Antibody Fv variants against the response regulator DivK

The target is the polar-differentiation response regulator DivK from Chloroflexota, possibly one domain of it: MILDKKRIFYFEDDPRNRAIAQMILEHSGAVFGFDRWGSANGIMRLLGFAPIDMILLDLMYPNNVTGYDILRMIKAEPALAGIPVVAVSAADAASEIPKARAAGFSGYIAKPIDMRLFPKQLAEILNHQQVWHGR

The starting binder is an antibody Fv: VH: EVQLVQSGAEVKKPGSSVKVSCKASGGSLSSFGISWVRQAPGQGLEWMGGIYPRYEFTNYAQKFQGRVTITADESTSTAYMELSSLRSEDTAVYYCARQSRGDPIGLLDSWGQGTLVTVSS VL: NFMLTQPHSVSESPGKTVTISCTRSSGSIDDDFLYWYQQRPGSAPTTVIYRGDERPSGVPDRFSGSIDSSSNSASLTISGLKTEDEADYYCQSLEFSNLIIVFGGGTKLTVL

The site on DivK is largely helical. It offers the nonpolar Pro15, Ala19, Ile20, Met23 and Ile24 alongside the polar Arg16, Gln22, Glu26 and His27, and loop residues Pro112, Met115 and Arg116 complete it. Binder residues are marked VH or VL, and numbering runs sequentially along each chain. All structures and effects on binding are computed rather than measured, with each outcome reflecting how a structure prediction model rates the interface. Each variant is made from and compared with the current lead, which is initially the starting design.

VL Leu99Tyr ranks far worse. In the current lead, this CDR-L3 leucine rests against target Ile20 and Met23, and with tyrosine the Fv cannot be placed on the target with confidence. A rigid ring tipped with a hydroxyl may be too bulky for this nonpolar spot, though there are no new contacts to confirm it.

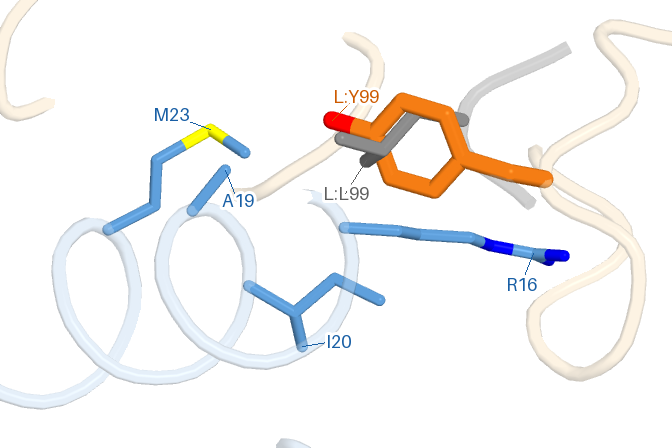
VL Leu99Tyr is shown with the old side chain in gray, the new one in orange, and target Arg16, Ala19, Ile20 and Met23 in blue. In every panel, a dashed line is a polar contact in that particular model; the text counts only contacts that most of the models share.

VH Tyr55Asp is predicted to be neutral and is not kept. The CDR-H2 tyrosine lies across target Ala19, Gln22 and Met23. Aspartate retains only Ala19 of these but adds a backbone hydrogen bond with target Arg18. Next door, VH Arg54 gains contact with target Gln22 and a hydrogen bond to the backbone of target Phe32, while VL Asp31 loses its salt bridge to target Arg116. The gains appear to offset the losses.

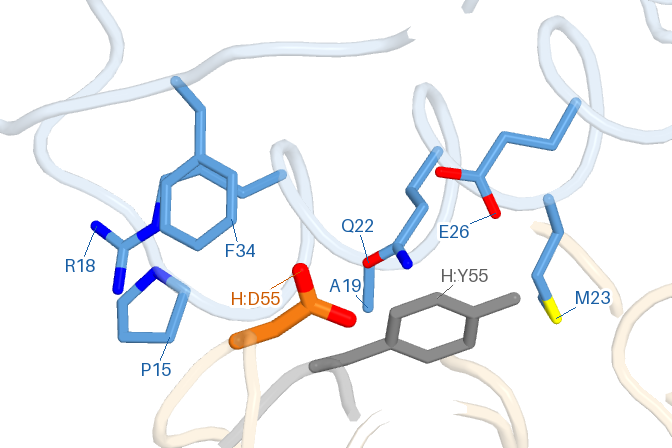
VH Tyr55Asp is shown with nearby target residues, including Arg18, Ala19, Gln22 and Met23.

VH Phe57Glu + VL Asp32Gln underperforms badly in silico. The CDR-H2 phenylalanine covers target Pro15 and Arg16, and the CDR-L1 aspartate touches target Met115 and Arg116, forming a salt bridge with the latter. The variant has no reliable modelled arrangement. It gives up both an aromatic surface and a paired charge, and either loss could be responsible.

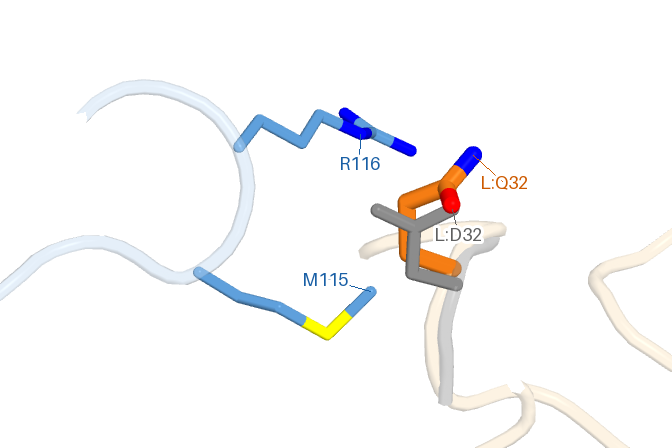
VL Asp32Gln is shown beside target Met115 and Arg116, with the variant laid onto the earlier design's pose.

With VL Asp32Asn alone, predicted binding is weaker. Asparagine has nearly the shape of aspartate but no charge to pair with target Arg116, and the position of the Fv becomes uncertain. Because so little else changes, the result suggests that the negative charge itself is useful here.

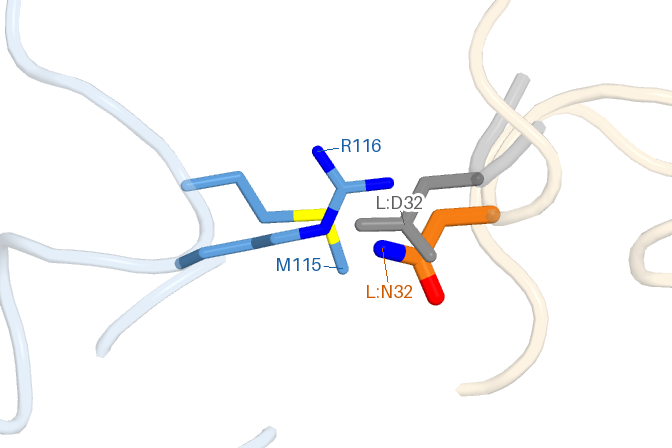
VL Asp32Asn is shown with target Met115 and Arg116.

VL Leu99Phe is predicted to be strongly deleterious. Leucine's fit against target Ile20 and Met23 gives way to a complex that cannot be modelled confidently. Phenylalanine lacks tyrosine's hydroxyl yet also fares poorly, which points to the size or flat shape of the ring as the shared problem.

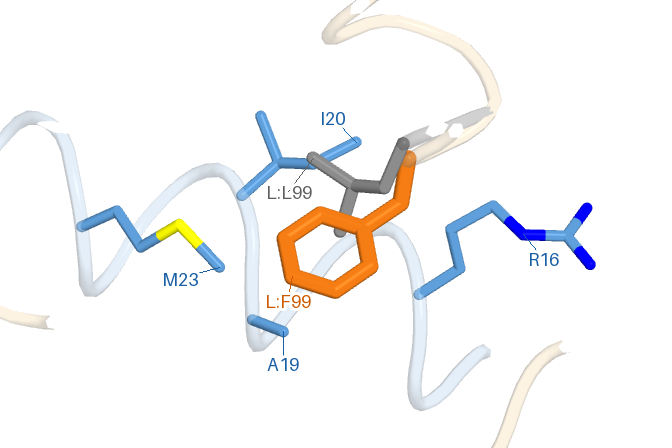
VL Leu99Phe is shown among target Arg16, Ala19, Ile20 and Met23.

VH Phe57Glu + VL Phe33Met ranks far below the current lead. Two rings go at once, one from target Pro15 and Arg16 and the other, in CDR-L1, from target Met115, and no dependable binding geometry emerges. Both pairs containing VH Phe57Glu do badly, so glutamate may be a poor substitute for that ring even near an arginine, but neither pair isolates it.

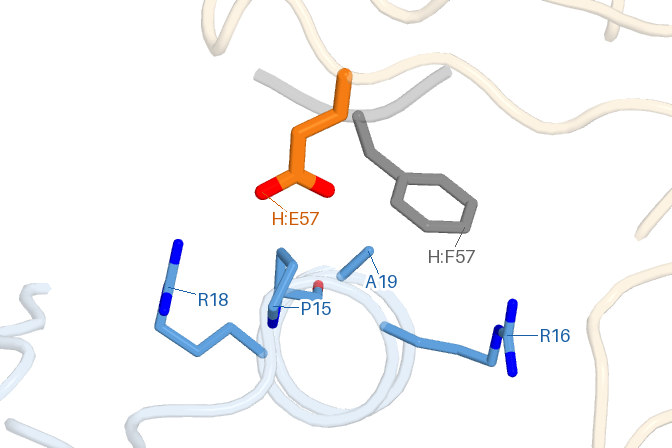
VH Phe57Glu is shown with target Pro15, Arg16, Arg18 and Ala19, with the variant superimposed on the earlier design's pose.

VH Arg54Tyr underperforms in silico. This CDR-H2 arginine forms a salt bridge with target Glu26, which a neutral tyrosine cannot reproduce. The variant's placement is too uncertain to read contacts from, so the lost charge pair is a likely but unconfirmed cause.

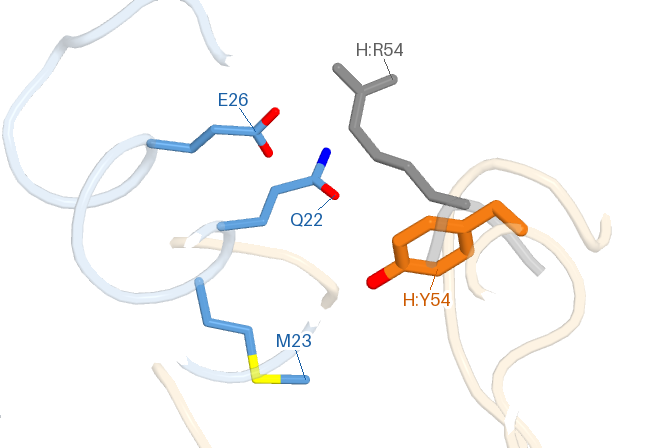
VH Arg54Tyr is shown with target Gln22, Met23 and Glu26.

For VL Asp31Trp + VL Leu99Met, predicted binding is much weaker. One mutation replaces a CDR-L1 salt bridge partner of target Arg116 with a large ring. The other puts a longer, more flexible chain where leucine meets target Ile20 and Met23. The prediction settles on no trustworthy complex, and the damage cannot be assigned to either mutation alone.

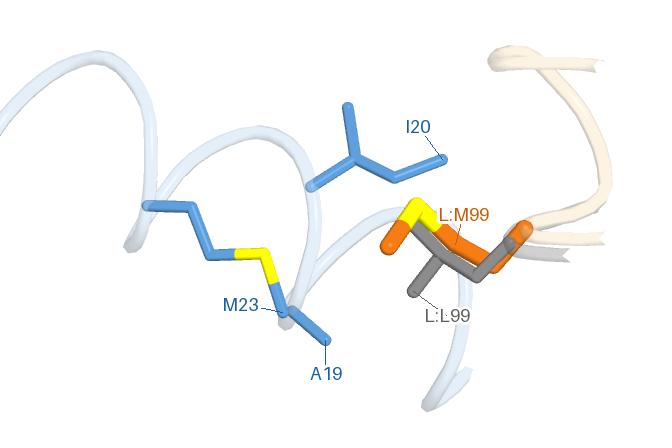
VL Leu99Met is shown with target Ala19, Ile20 and Met23.

VL Asp32Asn + VL Asn98Leu outperforms the starting design in silico and becomes the current lead. VL Asn32 still touches target Met115 but loses Arg116, and the salt bridges from VL Asp30 and Asp31 to that arginine also disappear. In CDR-L3, VL Leu98 gives up asparagine's hydrogen bond to target Arg16 while still lying against that residue. Since VL Asp32Asn alone ranks worse in the same background, the gain points to VL Asn98Leu. Arginine has a long hydrocarbon stem below its charged tip, and leucine plausibly suits that surface.

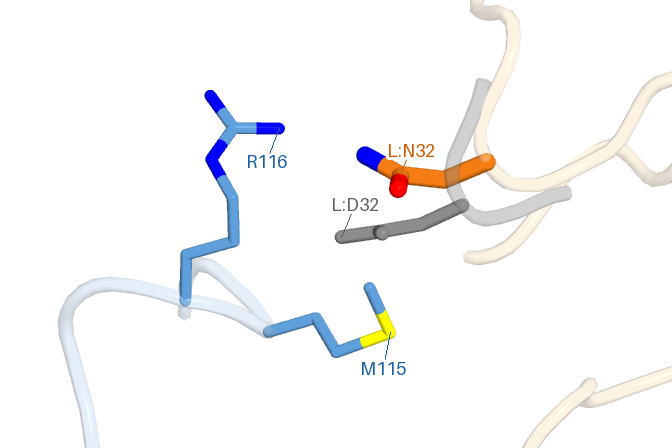
VL Asp32Asn, one mutation of the pair, is shown with target Met115 and Arg116.

VH Gln99Ile leaves the ranking about the same, and the current lead stands. Neither glutamine nor isoleucine at this CDR-H3 position makes lasting contact with the target. VL Asp30 regains its salt bridge to target Arg116, with no clear benefit.

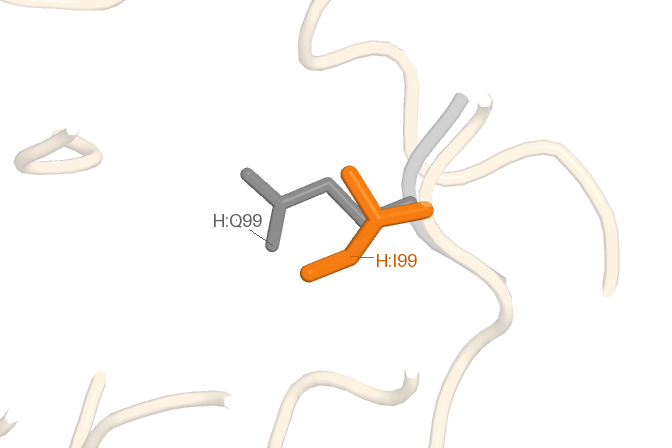
VH Gln99Ile is shown with no target residue close enough to be drawn.

VH Arg101Ile is predicted to be beneficial and is carried forward. This CDR-H3 position trades a salt bridge with target Glu26 for nonpolar contact with target Met23. Elsewhere, VL Asp30 pairs with target Arg116 and VL Ser97 meets target Pro112. Covering the methionine seems to be worth more than the charge pair, perhaps because target Glu26 has another partner in VH Arg54.

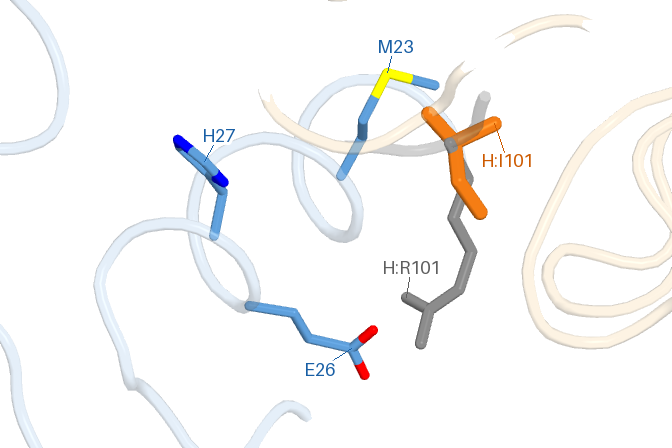
VH Arg101Ile is shown with target Met23, Glu26 and His27.

With VH Gln99Ile + VL Asn32Asp, predicted binding is stronger, and both mutations enter the current lead. The restored VL Asp32 keeps asparagine's contacts with target Met115 and Arg116 and adds the salt bridge to the arginine. VH Ile99 again has no persistent target contact. Its earlier neutrality, together with the cost of VL Asp32Asn alone, makes the recovered charge the likelier cause, although neither mutation is tested singly in this background.

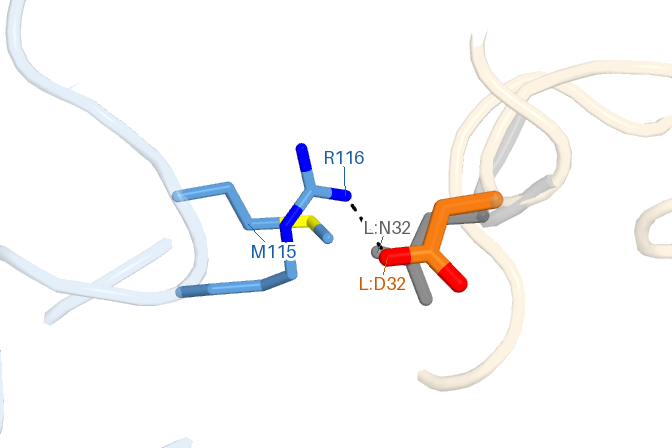
VL Asn32Asp is shown with target Met115 and Arg116.

VH Ile105Pro + VL Glu95Asp ranks worse and is dropped. The CDR-H3 isoleucine spans target Met23 and Met115, whereas proline reaches only Met115. VL Asp32 also loses touch with target Met115. VL position 95, in CDR-L3, does not engage the target consistently with either side chain. Reduced coverage of the methionines is a plausible explanation, but either mutation could also alter the shape of its loop.

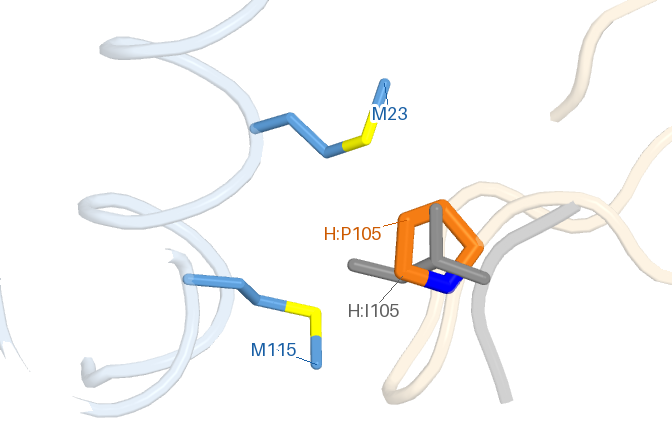
VH Ile105Pro is shown with target Met23 and Met115.

VL Leu98Glu + VL Leu99Phe underperforms by a wide margin in silico. VL Glu98 stays against target Arg16 and adds a salt bridge to it. VL Phe99 keeps target Met23 but loses Ile20, and VH Tyr52 loses its own contact with target Met23. The result agrees with the poor showing of VL Leu99Phe alone. The new salt bridge does not rescue the pair, and the effect of the glutamate by itself is unknown.

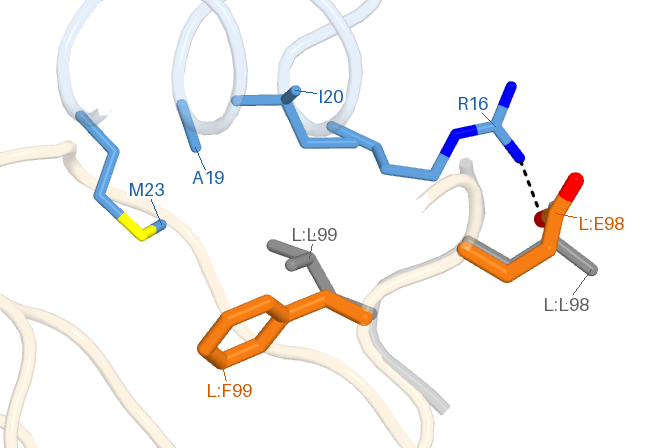
VL Leu98Glu + VL Leu99Phe is shown with target Arg16, Ala19, Ile20 and Met23.

The best design overall is the starting Fv with VH Gln99Ile + VH Arg101Ile + VL Asn98Leu: VH: EVQLVQSGAEVKKPGSSVKVSCKASGGSLSSFGISWVRQAPGQGLEWMGGIYPRYEFTNYAQKFQGRVTITADESTSTAYMELSSLRSEDTAVYYCARISIGDPIGLLDSWGQGTLVTVSS VL: NFMLTQPHSVSESPGKTVTISCTRSSGSIDDDFLYWYQQRPGSAPTTVIYRGDERPSGVPDRFSGSIDSSSNSASLTISGLKTEDEADYYCQSLEFSLLIIVFGGGTKLTVL

It ranks far better than the start, and its interface is predicted with moderate confidence.

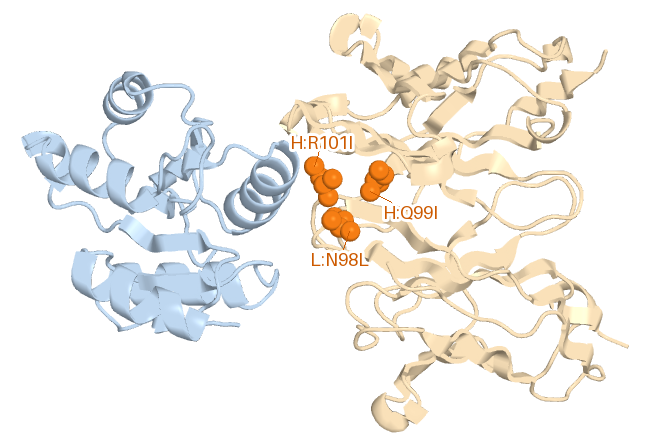
The whole final complex is shown with the target in pale blue, the binder in pale orange, and side chains that differ from the start as orange spheres.

The predictions favor a binder that covers target Ile20, Met23 and Met115 with well-fitted nonpolar side chains. Branched aliphatic residues suit this job: leucine at VL 99, isoleucine at VH 101 and probably isoleucine at VH 105. Leucine at VL 98 is likewise preferred to asparagine against target Arg16. In the final model, VH Tyr52, VH Phe57, VL Phe33 and VL Phe96 add aromatic contacts, though none is tested alone. VH Tyr55 also touches the target but tolerates aspartate.

The predictions favor charge at particular places, namely aspartate at VL 32 facing target Arg116 and arginine at VH 54 facing target Glu26. They argue against neutralizing either one, and most clearly against an aromatic ring at VL 99. Paired mutations also cast doubt on glutamate at VH 57 and proline at VH 105. A salt bridge or hydrogen bond need not be preserved for its own sake, since at VH 101 and VL 98 the better-ranked designs replace one with nonpolar contact.